# Designing a minibinder for the DENND2C uDENN domain

The target was the uDENN domain of human DENN domain-containing protein 2C. Its binding site comprised an exposed strand, the charged loop after it and a neighbouring helix.

Target sequence: ELFVVVSLQKKPSGISYIPQVIQQFPGKDDHGYKQSKDMEERLKVIPKFCFPDSKDWMPTSELKSETFSFVLTGEDGSRWFGYCKKLLPVGKGKRLPEVYCMVSRLGCFNLFSKILDEVEKRREMSPALVYPFMRSVMEAPFPAPGRTIT

Starting binder, 89 residues: GKLRKTMSKKELRLEDENGNILRFVAEGDNVFISYYDAKKGRWSFSVLVPKDEAEQYVSDLLKASQDIEFFRNNADEIRKYLKEFLKLQ

All structures and binding outcomes here were computed, not measured. Each variant was made from the parent, meaning the best design so far, and every swap was on the binder.

## The paired strand and its surroundings

Variant 1 combined L14I, S46T and D67H. L14 had no steady contact. S46, on the binder's pairing strand, hydrogen-bonded to the backbone of target Q24 and K28 and lay against G27, while loop residue D67 formed a salt bridge with target R135. Predicted affinity decreased relative to the parent. T46 kept the hydrogen bonds but lost the packing, and H67 only grazed the target. Losing the bridge may have been the cost.

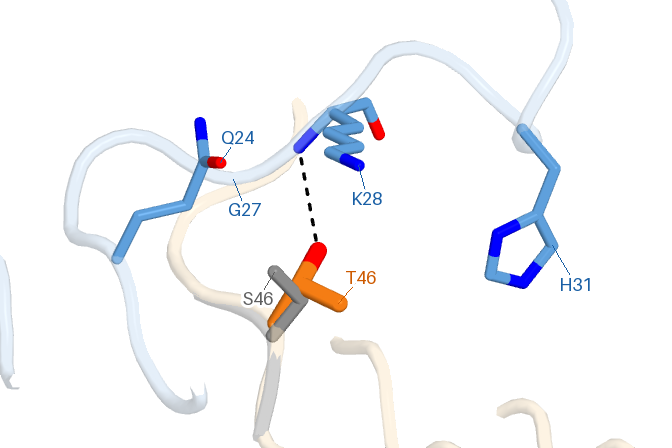
S46T beside target Q24, G27, K28 and H31, with the old side chain gray, the new one orange and target residues blue. Each close-up shows one of several predicted models, with close polar atoms joined by dashes; the text follows the consensus of the predictions, so the two can differ.

Variant 2 tried S46T with L3I, F32E and K80E. Of the latter positions, only F32, on a strand, reached the target, brushing K28. The binder's modelled hold was stronger, and this became the parent. E32 formed a salt bridge with target K28, and T46 packed against the same lysine. The new charge pair was a plausible cause, though no swap was tested alone.

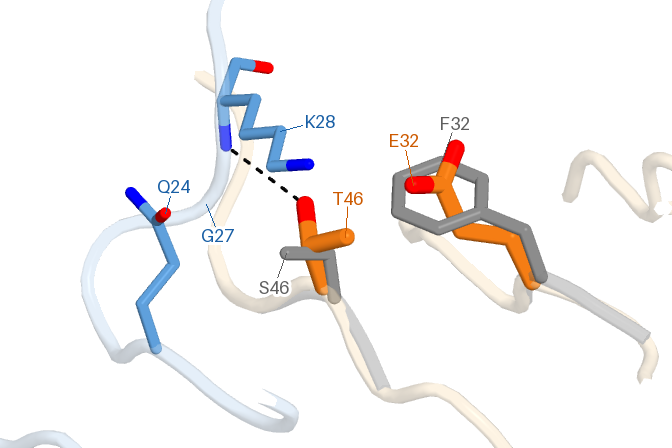
S46T and F32E with target Q24, G27 and K28.

Variant 3 paired S44D with D67H. S44, on the pairing strand, had rested against target Y131, while D67 bridged to R135. The short version: slightly better predicted binding, so both were carried forward. D44 took over the bridge and packed against target F25, both new residues hydrogen-bonded to Y131, and binder D37 also reached R135. An acid at 44 may have freed position 67 to pack against Y131 and R135.

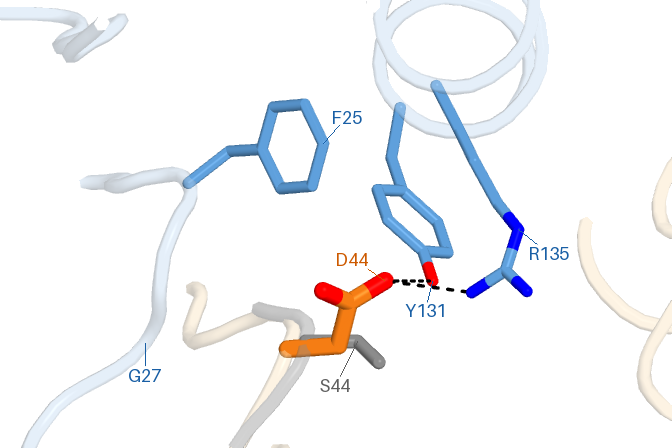
S44D with target F25, G27, Y131 and R135.

Variant 4 made G1S and N18K in loops and E69P and F71L in the second helix, all at positions without steady target contact. Binding was predicted to be about the same, and the parent stayed. The replacements did not engage the target either.

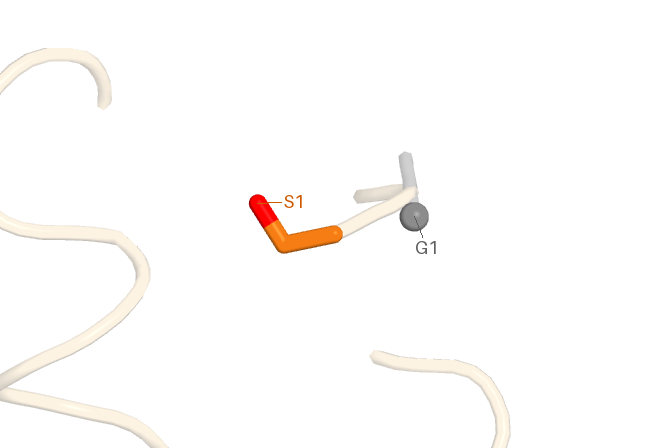
G1S, with no target residue near enough to draw.

## Aromatic side chains and nearby charges

Variant 5 combined R13N and Y57M. Strand residue R13 had paired with target D30, and Y57, in the first helix, lay against target P127 and A128. Predicted affinity fell far below the parent's. N13 lost the bridge, while M57 kept the same neighbours. Either the missing charge or a poorer fit without the ring could have been responsible.

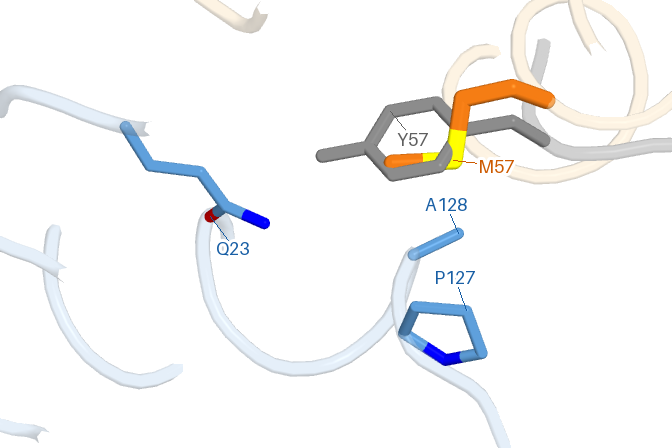
Y57M with target Q23, P127 and A128.

Variant 6 made the strand swaps R23Y and F45S. R23 had bridged to target D30, and F45 had packed against target Q23 and Y131. The expected hold was far weaker. The binder could not be placed reliably, so its contacts offered no explanation, although removing a charge pair and a large hydrophobic ring together was a plausible one.

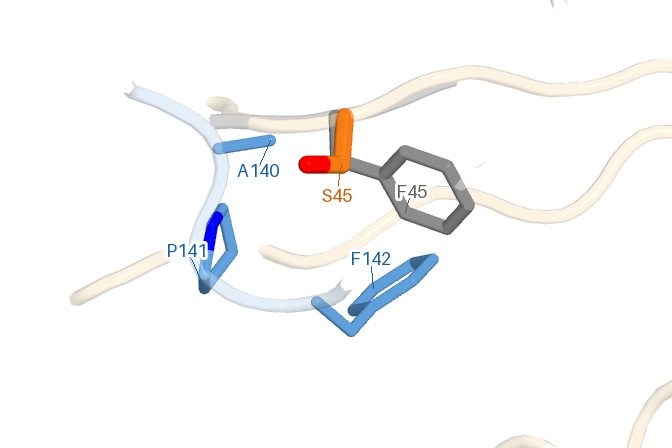
F45S with target A140, P141 and F142, the old binder overlaid on the new pose.

Variant 7 carried K40D, G41V, W43L and L48V. Loop residue K40 had bridged to target E139, and G41 had no steady partner. On the pairing strand, W43 covered target G27 through D30, and L48 lay against I22. In short, modelled binding was far worse. D40 lost its bridge, V41 met target Y33, V48 kept only its backbone bond, and L43 sat by target R135 and E139. That move from loop to helix suggested a disrupted binding pose.

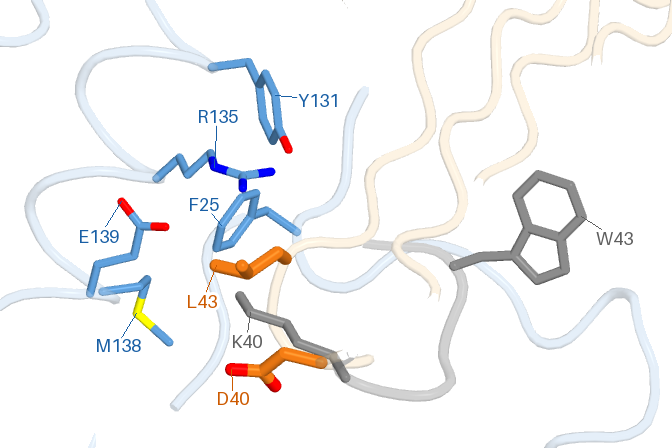
W43L and K40D with target F25, Y131, R135, M138 and E139, the old binder overlaid on the new pose.

Variant 8 introduced N18K and I68M in loops and E27K on a strand, where none of the old residues had steady target contact. The predicted effect was stronger binding, making this the parent. K18 and M68 stayed off the target, K27 sat near the like-charged target K28, and binder L61 shifted from target P132 to Y131. These contacts did not readily explain the gain.

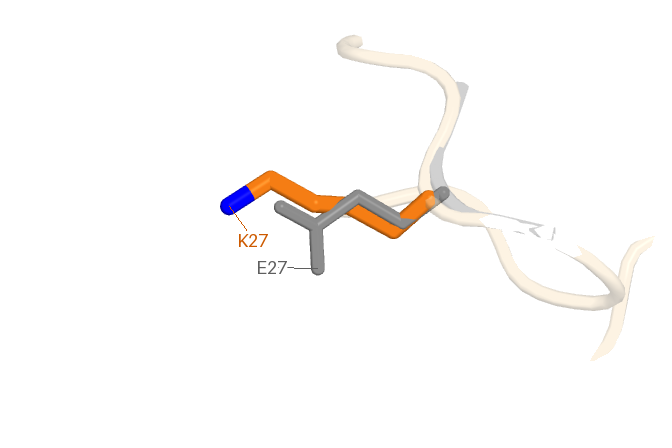
E27K, with no target residue near enough to draw.

Variant 9 combined W43D and F45Y. W43 had packed against target G27 and D30, and F45 against Y131. Computed affinity dipped slightly below the parent's. Y45 kept its packing and hydrogen-bonded to target Q23. D43 bonded to target H31 but sat near the acidic D29 and D30, where repulsion may have outweighed the new bonds.

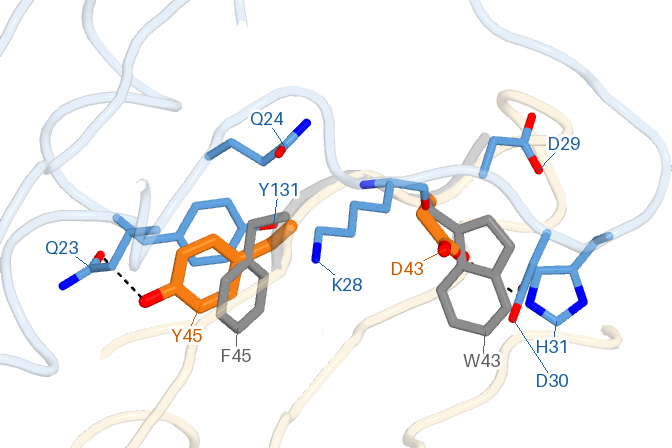
W43D and F45Y with target Q23, Q24, K28, D29, D30, H31 and Y131.

## Facing the target helix

Variant 10 made K40L, A64G and H67D. K40 had bridged to target E139, helix residue A64 grazed L129 and P132, and H67 engaged Y131 and R135. The modelled hold was weaker. L40 lost the bridge, G64 still only grazed, and D67 paired with target R135 but left Y131 and approached E139. A poorer charge match with E139 may have hurt, as may a helix-loosening glycine.

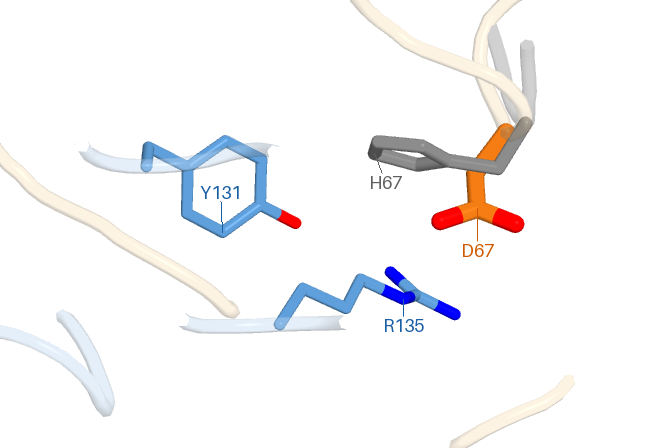
H67D with target Y131 and R135.

Variant 11 paired F45W with Y57L. F45 had rested against target Y131, and Y57 against P127 and A128. The short version: much worse predicted binding. No trustworthy pose emerged, so crowding at 45 and lost ring packing at 57 remained guesses.

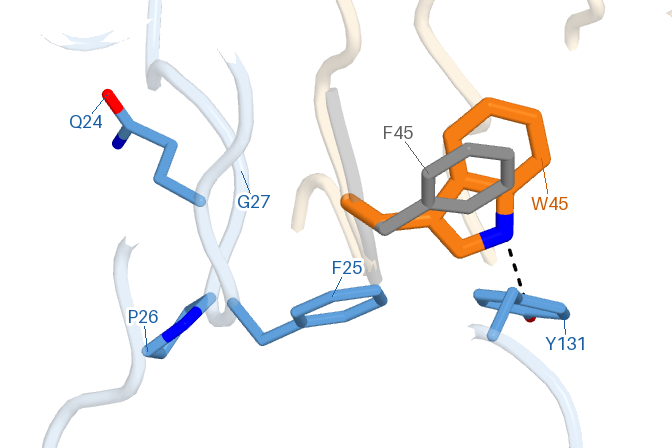
F45W with target Q24, F25, P26, G27 and Y131.

Variant 12 combined H67D with K87A. H67 had contacted target Y131 and R135, while K87, in the second helix, had no steady partner. The expected effect was weaker binding. D67 bridged to R135 but lost Y131, and binder D37 lost its own bridge to R135. With D44 already there, another acid probably just competed for that arginine.

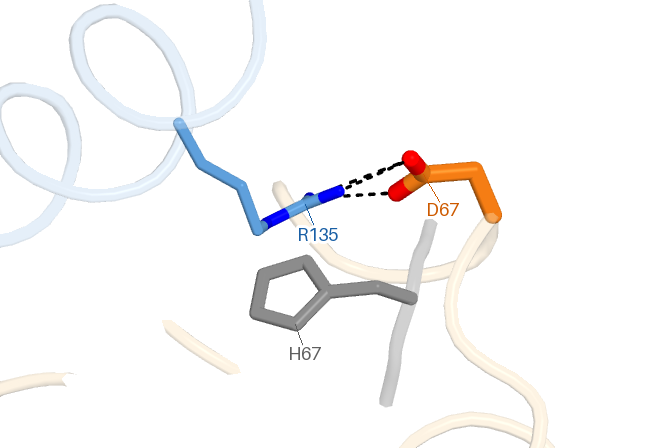
H67D with target R135, the old binder overlaid on the new pose.

Variant 13 made D44S and H67D, restoring both starting residues. D44 and H67 had each engaged target Y131 and R135, with D44 also touching F25. Predicted affinity decreased relative to the parent. D67 held both Y131 and R135 this time, but S44 kept only its backbone bond to target G27, which suggested that the aspartate's side-chain contacts mattered.

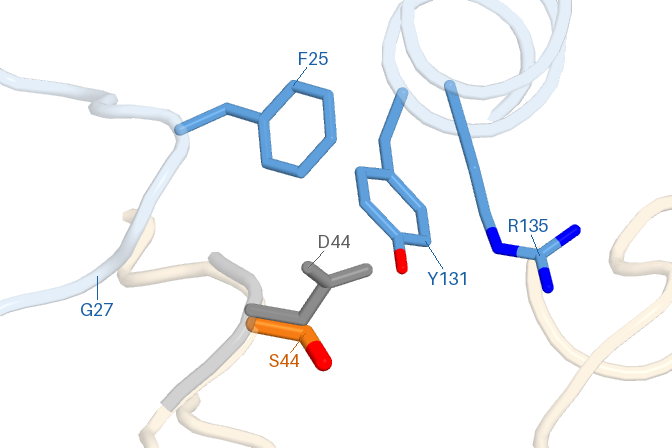
D44S with target F25, G27, Y131 and R135.

Variant 14 combined T6V, E32F and D44S. Strand residue T6 had no steady contact, E32 had paired with target K28, and D44 with R135. The expected hold was far weaker. V6 and F32 made no steady contact, and S44 offered R135 a hydrogen bond in place of a salt bridge. Losing charge pairing at both the target's loop and its helix probably drove the drop.

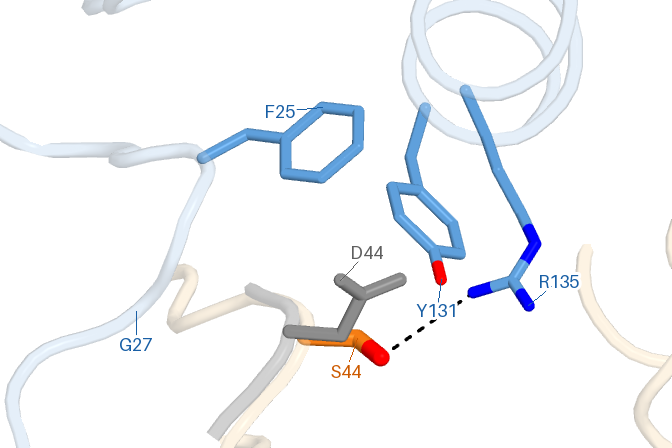
D44S beside target F25, G27, Y131 and R135.

## The whole interface

Variant 8 was the best design, with far better predicted binding than the start. It carried L3I, F32E, S46T and K80E from variant 2, S44D and D67H from variant 3, and its own N18K, E27K and I68M.

Final sequence: GKIRKTMSKKELRLEDEKGNILRFVAKGDNVEISYYDAKKGRWDFTVLVPKDEAEQYVSDLLKASQHMEFFRNNADEIREYLKEFLKLQ

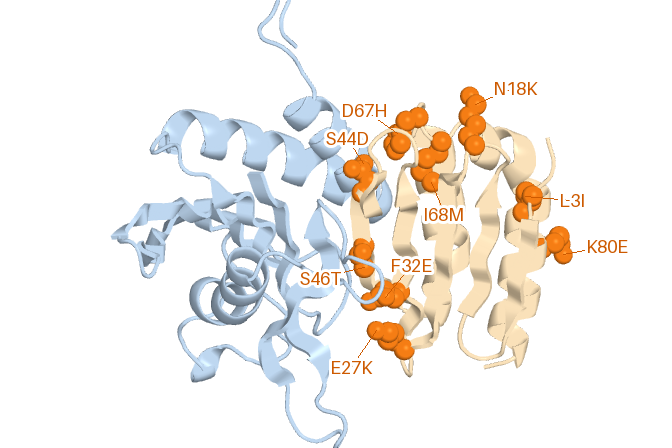
The final complex, with the target pale blue, the binder pale orange and side chains that differ from the start as orange spheres.

The predictions favored a binder whose residues 43 to 48 paired backbone to backbone with target I22, Q24 and G27. Around that strand they favored aromatic or hydrophobic packing: W43 on the target's loop, F45 on Y131, L48 on I22, and Y57 on P127 and A128. They also favored acids at 32 and 44 for target K28 and R135, basic residues at 23 and 40 for target D30 and E139, and histidine at 67 once D44 was present.

Because swaps always came in groups, these individual preferences remained inferences. The changes to avoid, by these predictions, were an acid at 43 beside the target's loop aspartates, an extra acid at 67 alongside D44, and combinations that stripped away interface rings or salt bridges.